The starting design, a 64-residue minibinder, sat against a mostly helical face of its target, a transcriptional regulator. All structures and outcomes described here were predicted by computation, and none was measured.

Target sequence: MAHVHKNRKQLLTRVRRIAGQVAALEQALDRPEGEAGDCADVLVQVAAVRGAAHSLLMELLHEHLQEHVVGAEDPQQRAAEAEVLVELLRRYGK

Starting design: PPPEPFSDKDAENLLTLLKEAIDVMDTGAPPDKVIAGIDKVSAETSNPTAKKFLQALKEVLEDA

Predicted starting complex, target first:
Amino acid sequence: MAHVHKNRKQLLTRVRRIAGQVAALEQALDRPEGEAGDCADVLVQVAAVRGAAHSLLMELLHEHLQEHVVGAEDPQQRAAEAEVLVELLRRYGK
Amino acid sequence: PPPEPFSDKDAENLLTLLKEAIDVMDTGAPPDKVIAGIDKVSAETSNPTAKKFLQALKEVLEDA
Repeated sequence: MAHVHKNRKQLLTRVRRIAGQVAALEQALDRPEGEAGDCADVLVQVAAVRGAAHSLLMELLHEHLQEHVVGAEDPQQRAAEAEVLVELLRRYGK
Repeated sequence: PPPEPFSDKDAENLLTLLKEAIDVMDTGAPPDKVIAGIDKVSAETSNPTAKKFLQALKEVLEDA
């Protein structure tokens, strides 16, 4: 609980940044064709949103490992939490 | 049978390597040293879950 509080402000700031990037992407798609929002610009903006979301995911995995694997007292709980992280990393880490 | 227990050393090694991998991915630095560290720890640990984690992390870095 306390560790989630310590990082919550940083996580919210990152989420708000992503929200702004998505809003800019929406504006780029909503503009008349031929202005500032050509296809290449949209692709770059989508890649930036994906990159920011992926970095946030990796930080959340790191926080989870710290809290629930390093911080766990029970070795069996530790192993179970680590298996969850293996699955998330395999499925979503790329 | 229950999963093999995670040692404190295993947990701390995974934490360190995950942080190093994140830093490499965030900065665009070459992953070579982190991958070498992953391989070393993977060879040293007897815990199969730690090995799986390290392999998954290595694959993330190789695709980045």

The binder's first helix ran along one side of the site, where A11, L15, L18, I22 and M25 covered a strip of the target from M58 to V70. Binder K19 formed a salt bridge with target E59, while binder D26 hydrogen-bonded to target S55 and lay near the like charge of that same glutamate. Toward the N-terminus, binder F6 and D8 both engaged target R78.

The third helix placed T49, F53, A56, L57 and V60 mainly along the target stretch from A82 to G93. Salt bridges joined binder K52 to target E83, and binder E59 and D63 to target K94. Each design below carried one new mutation and was compared with the reference, the best design up to that point, initially the starting one.

Predicted affinity for the target after mutating F to P at position 53 was greatly reduced. The phenylalanine had reached from the third helix into a hydrophobic cluster of target L65, L85, V86 and L89. With proline, the binder could not be placed reliably on the target. Proline both removes the aromatic ring and tends to break helices, and either effect could have been responsible.

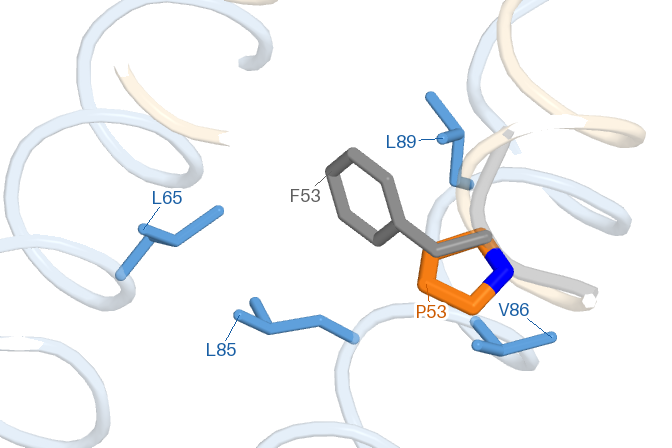
F to P at position 53, overlaid on the reference pose, with the old side chain gray, the new one orange, and target L65, L85, V86 and L89 blue. Dashes in these pictures mark polar contacts in a single prediction; a bond that most other predictions lack is treated as absent in the text.

With E to H at position 59, the binder was expected to hold the target much as before. The glutamate's salt bridge to target K94 gave way to a hydrogen bond and close contact between the histidine and the same lysine. These plausibly made up for the lost charge pair. The mutation was not carried forward.

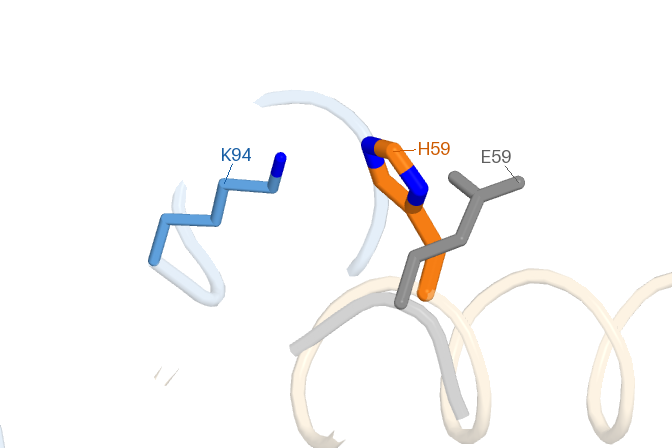
E to H at binder position 59, beside target K94.

In the design with L to V at position 15, the modelled interaction with the target was weakened. Leucine in this first-helix position had touched target H62, L65, Q66 and V70. The shorter valine kept the last three but no longer reached H62, which suggested that contact with the histidine mattered. The reference kept its leucine.

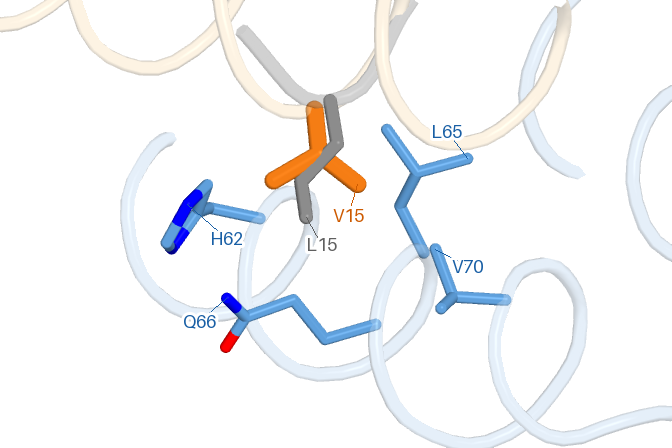
L to V at position 15, among target H62, L65, Q66 and V70.

Against the reference, the design with E to R at position 59 was predicted to be the weaker binder. The arginine found no lasting partner on the target, and the salt bridges to target K94 disappeared from both this position and binder D63. A positive side chain probably suited the neighbourhood of that lysine poorly, whereas glutamate and histidine could each engage it. The mutation was dropped.

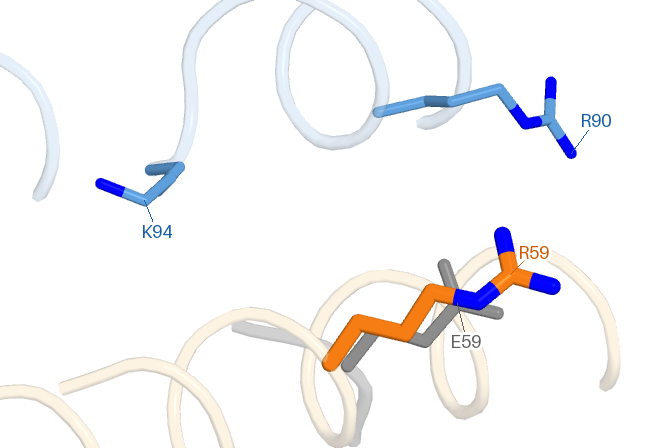
E to R at binder position 59, with target R90 and K94.

Mutating L to G at position 15 strengthened predicted binding. The leucine's side-chain contacts were gone, but the glycine backbone hydrogen-bonded to target H62. Farther along the helix, binder I22 lost contact with target E59, and binder D26 was no longer close to that like charge. The new bond, perhaps helped by reduced repulsion, seemed to outweigh the lost packing, while valine had given up H62 with nothing in return. This design became the reference.

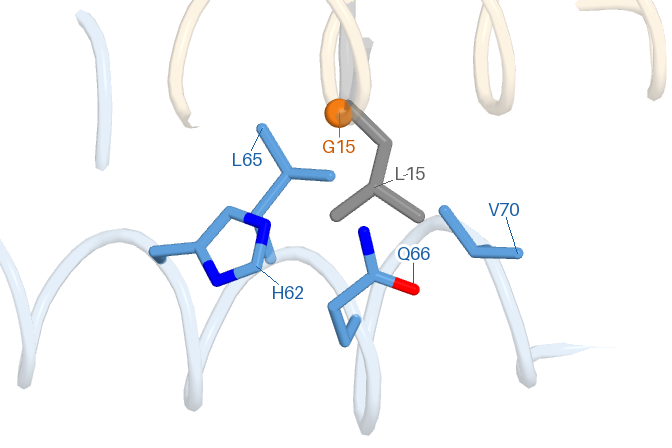
L to G at position 15, with target H62, L65, Q66 and V70.

Computed affinity after mutating D to A at position 63 was improved. At the end of the third helix, the aspartate had both rested against target K94 and formed a salt bridge with it, and alanine kept only the packing. The contacts did not explain the gain, although alanine's preference for helices may have contributed. A63 joined G15 in the reference.

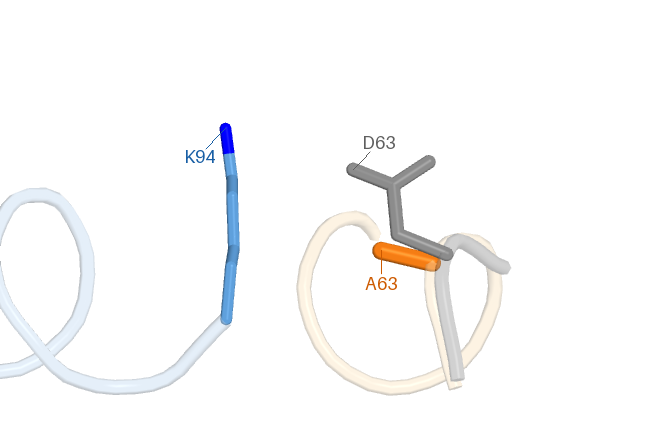
D to A at position 63, next to target K94.

With G to D at position 15, the binder was predicted to bind about as avidly as before. Aspartate hydrogen-bonded to target H62 and Q66 and touched V70. Elsewhere, binder P5 met target P75 and binder L14 met target L65, while binder K19 lost its salt bridge to target E59 and binder F53 lost contact with L65. The two best residues tried here shared a hydrogen bond to H62, which may have counted for more than their size. Glycine stayed.

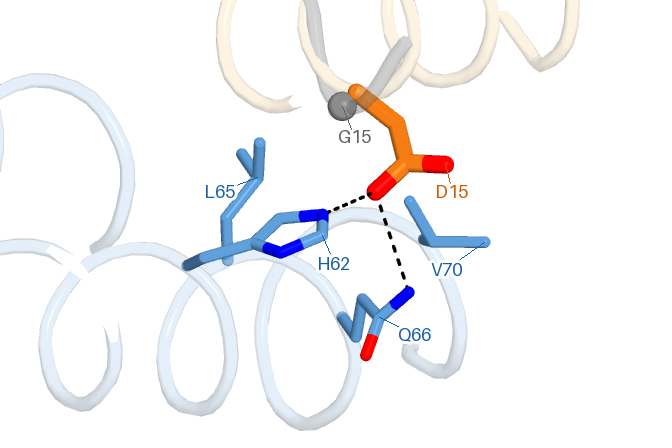
G to D at position 15, with target H62, L65, Q66 and V70.

In the design with D to L at position 26, the predicted interaction was weakened. Aspartate, late in the first helix, had hydrogen-bonded to target S55, whereas leucine only grazed the serine. A nonpolar side chain offers a hydroxyl group no partner, so the missing bond was the likely cost. The reference retained D26.

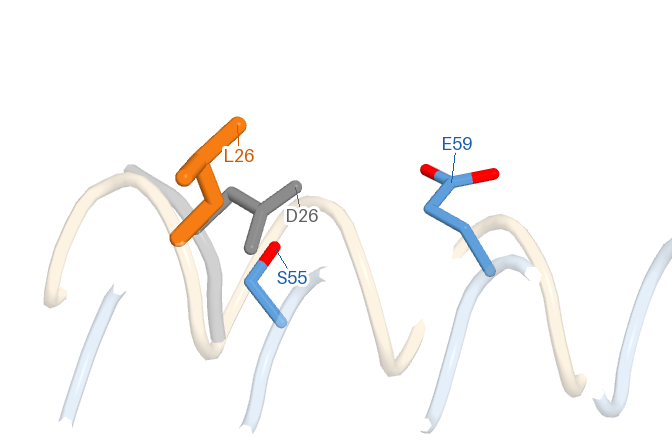
D to L at position 26, near target S55 and E59.

Compared with the reference, the design with F to M at position 6 was modelled as the stronger binder. In the N-terminal loop, phenylalanine had contacted target V69, R78, A79 and A82, with a backbone hydrogen bond to R78. Methionine kept all of this except V69 and added a bond between its own backbone and that of target P75.

More of the loop engaged as well: binder P3 gained a backbone hydrogen bond to target Q76 and contact with E83, and binder P5 settled against target P75. Binder L57 and V60 lost their packing against target L89. Replacing the rigid ring probably let the loop lie closer to the target. M6 was carried forward with G15 and A63.

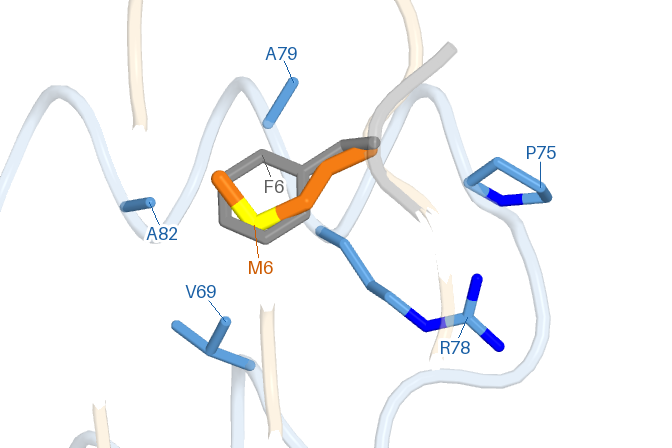
F to M at position 6, with target V69, P75, R78, A79 and A82.

Mutating D to Q at position 26 left predicted binding about where it was. Glutamine preserved the hydrogen bond to target S55 and added one to target E59. Binder I22 also regained contact with that glutamate, as binder L57 and V60 did with target L89, without evident benefit. Set beside the leucine result, this pointed to the S55 bond as the useful feature. The mutation was not adopted.

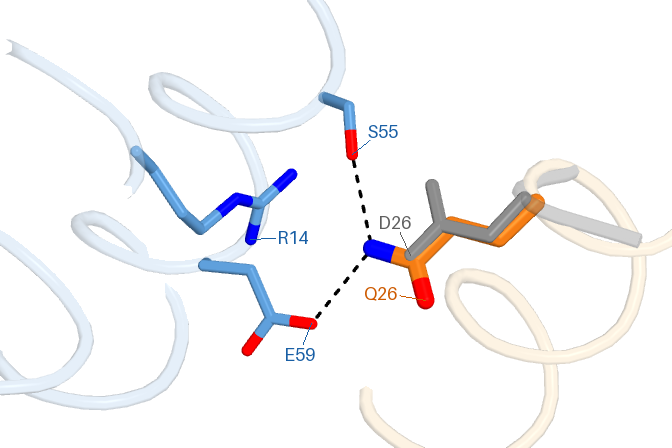
D to Q at position 26, with target R14, S55 and E59.

Modelled affinity after mutating P to Q at position 3 was essentially unchanged. Glutamine kept the loop's backbone hydrogen bond to target Q76 and its contacts with A79 and E83, losing only A80. A bond made through the backbone need not depend on the side chain, which may explain the tolerance. Proline remained in the reference.

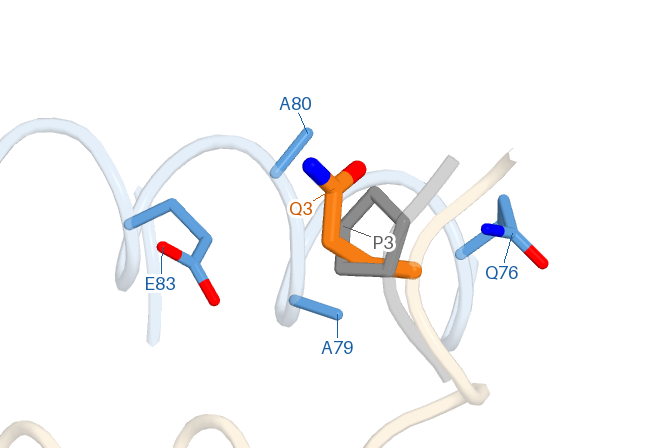
P to Q at position 3, with target Q76, A79, A80 and E83.

With M to L at position 25, the binder was expected to bind much as the reference did. Both side chains reached from the first helix to target M58, and binder L18 picked up a contact with target L65. One medium-sized hydrophobic residue apparently served as well as another against the target's methionine, and the reference was left as it stood.

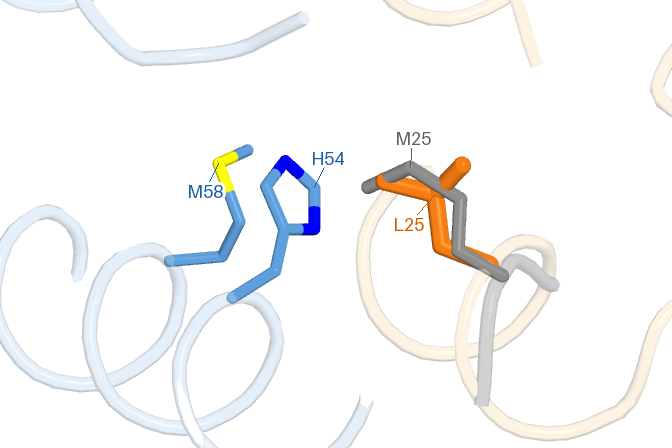
M to L at position 25, beside target H54 and M58.

In the design with M to Y at position 25, the computed interaction was weakened. Tyrosine gave up target M58 and instead lay against H54 and hydrogen-bonded to it. Binder L57 and V60 regained target L89, but the design still fell behind. Since methionine and leucine had both covered M58, the larger, more polar ring probably traded away the more valuable contact. It was not kept.

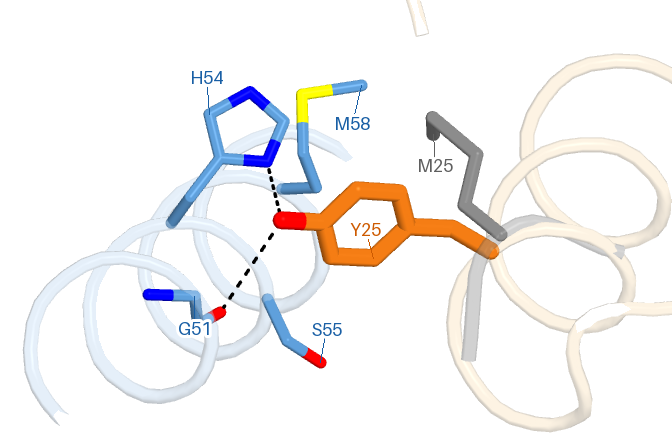
M to Y at position 25, with target G51, H54, S55 and M58.

Relative to the reference, the design with I to M at position 22 was predicted to be an equally good binder. Isoleucine had rested on target M58 and H62, and the longer methionine kept both while also reaching target E59. Extra nonpolar contact with a charged residue presumably offered little, and isoleucine stayed.

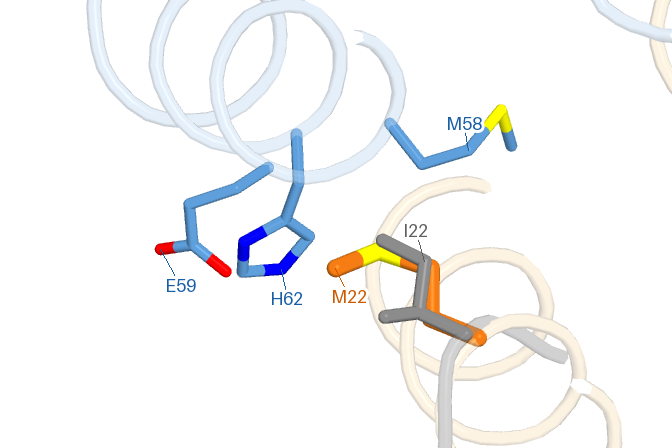
I to M at position 22, against target M58, E59 and H62.

Mutating S to F at position 7 made no clear difference to predicted binding. The serine, in the N-terminal loop, had only brushed target R78, while phenylalanine leaned on target P75. Aromatic rings often pair well with proline, but this contact may have been too peripheral to count. The mutation was set aside.

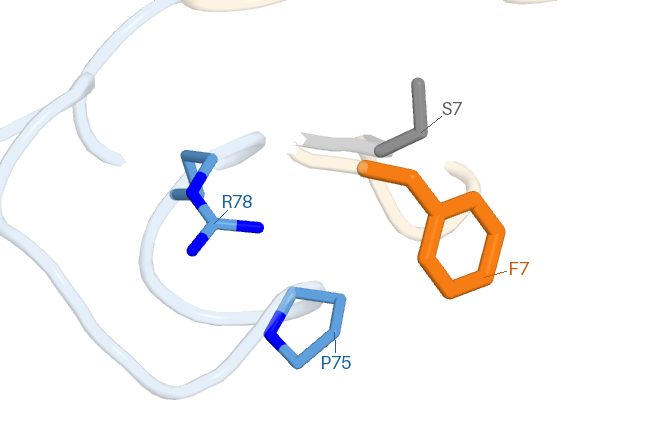
S to F at position 7, near target P75 and R78.

Expected affinity after mutating T to S at position 27 was about the same. Neither residue made a persistent contact with the target from this part of the first helix, so removing a methyl group had little obvious way to affect the interface. The reference kept threonine.

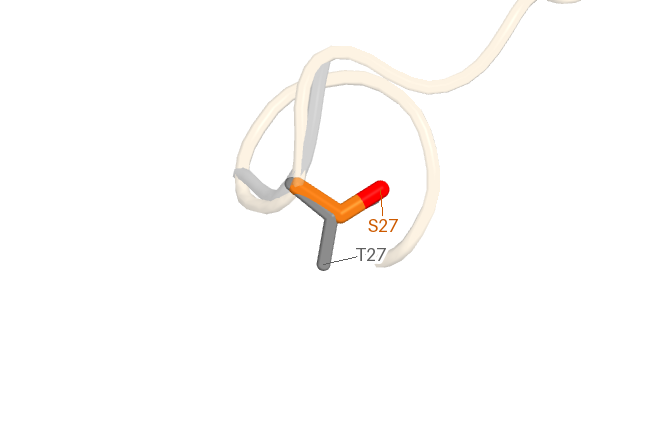
T to S at position 27, with no target residue near enough to be shown.

With M to L at position 6, the binder was modelled as holding the target about as well as before. Leucine retained the backbone hydrogen bonds to target P75 and R78 and the packing against R78 and A79. It lost target A82, while binder L57 and V60 returned to target L89. Both nonaromatic residues thus allowed the P75 bond that phenylalanine had lacked, supporting the idea that loop placement mattered. Methionine was retained.

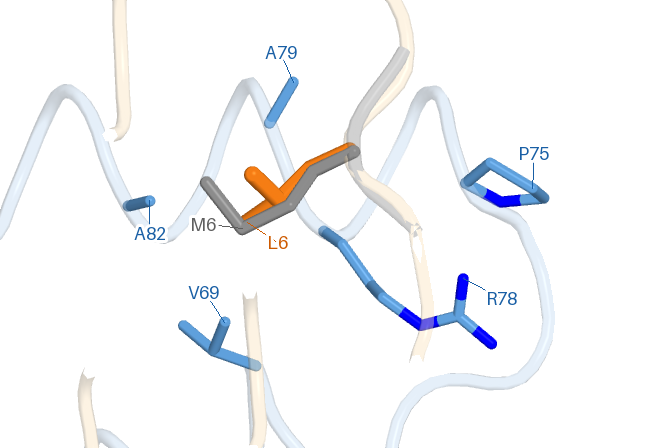
M to L at position 6, with target V69, P75, R78, A79 and A82.

In the design with L to D at position 57, the predicted interaction was preserved. Leucine had made only glancing contact with target L89 in the reference, and aspartate did the same, while binder V60 gained contacts with target M58 and L89. The position was probably marginal enough to the interface to accept a charge. The mutation was not taken up.

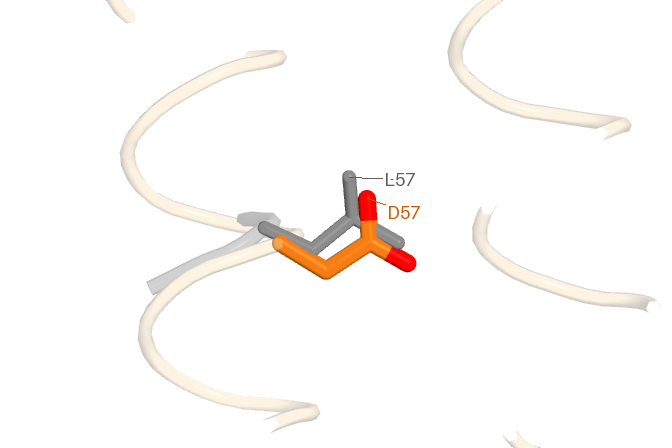
L to D at position 57, with no target residue close enough to appear.

The best design overall combined F to M at position 6, L to G at position 15 and D to A at position 63. It was predicted to bind far better than the starting design, and its interface was modelled with confidence.

Final design: PPPEPMSDKDAENLGTLLKEAIDVMDTGAPPDKVIAGIDKVSAETSNPTAKKFLQALKEVLEAA

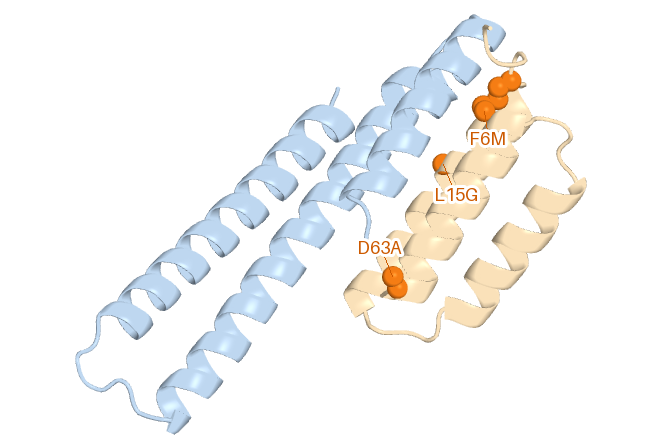
The whole final complex, with the target pale blue, the binder pale orange and the side chains that differ from the start shown as orange spheres.

Taken together, the predictions favored keeping binder F53 in the hydrophobic cluster of target L65, L85, V86 and L89, although only proline was tried in its place. On the first helix they favored glycine or aspartate at position 15, hydrogen-bonded to target H62; methionine or leucine at 25, against target M58; and aspartate or glutamine at 26, bonded to target S55. In the loop, methionine or leucine at position 6 went with backbone bonds to target P75 and R78. Near target K94, glutamate or histidine suited binder position 59, and alanine was preferred to aspartate at 63. Binder A11, L18, K19, T49, K52 and A56 also lined the final interface but were never varied.

The predictions argued against proline at binder position 53, valine at 15, tyrosine at 25, leucine at 26 and arginine at 59. The substitutions tried at positions 3, 7, 22, 27 and 57 made little difference, and extra contacts alone did not reliably improve predicted binding.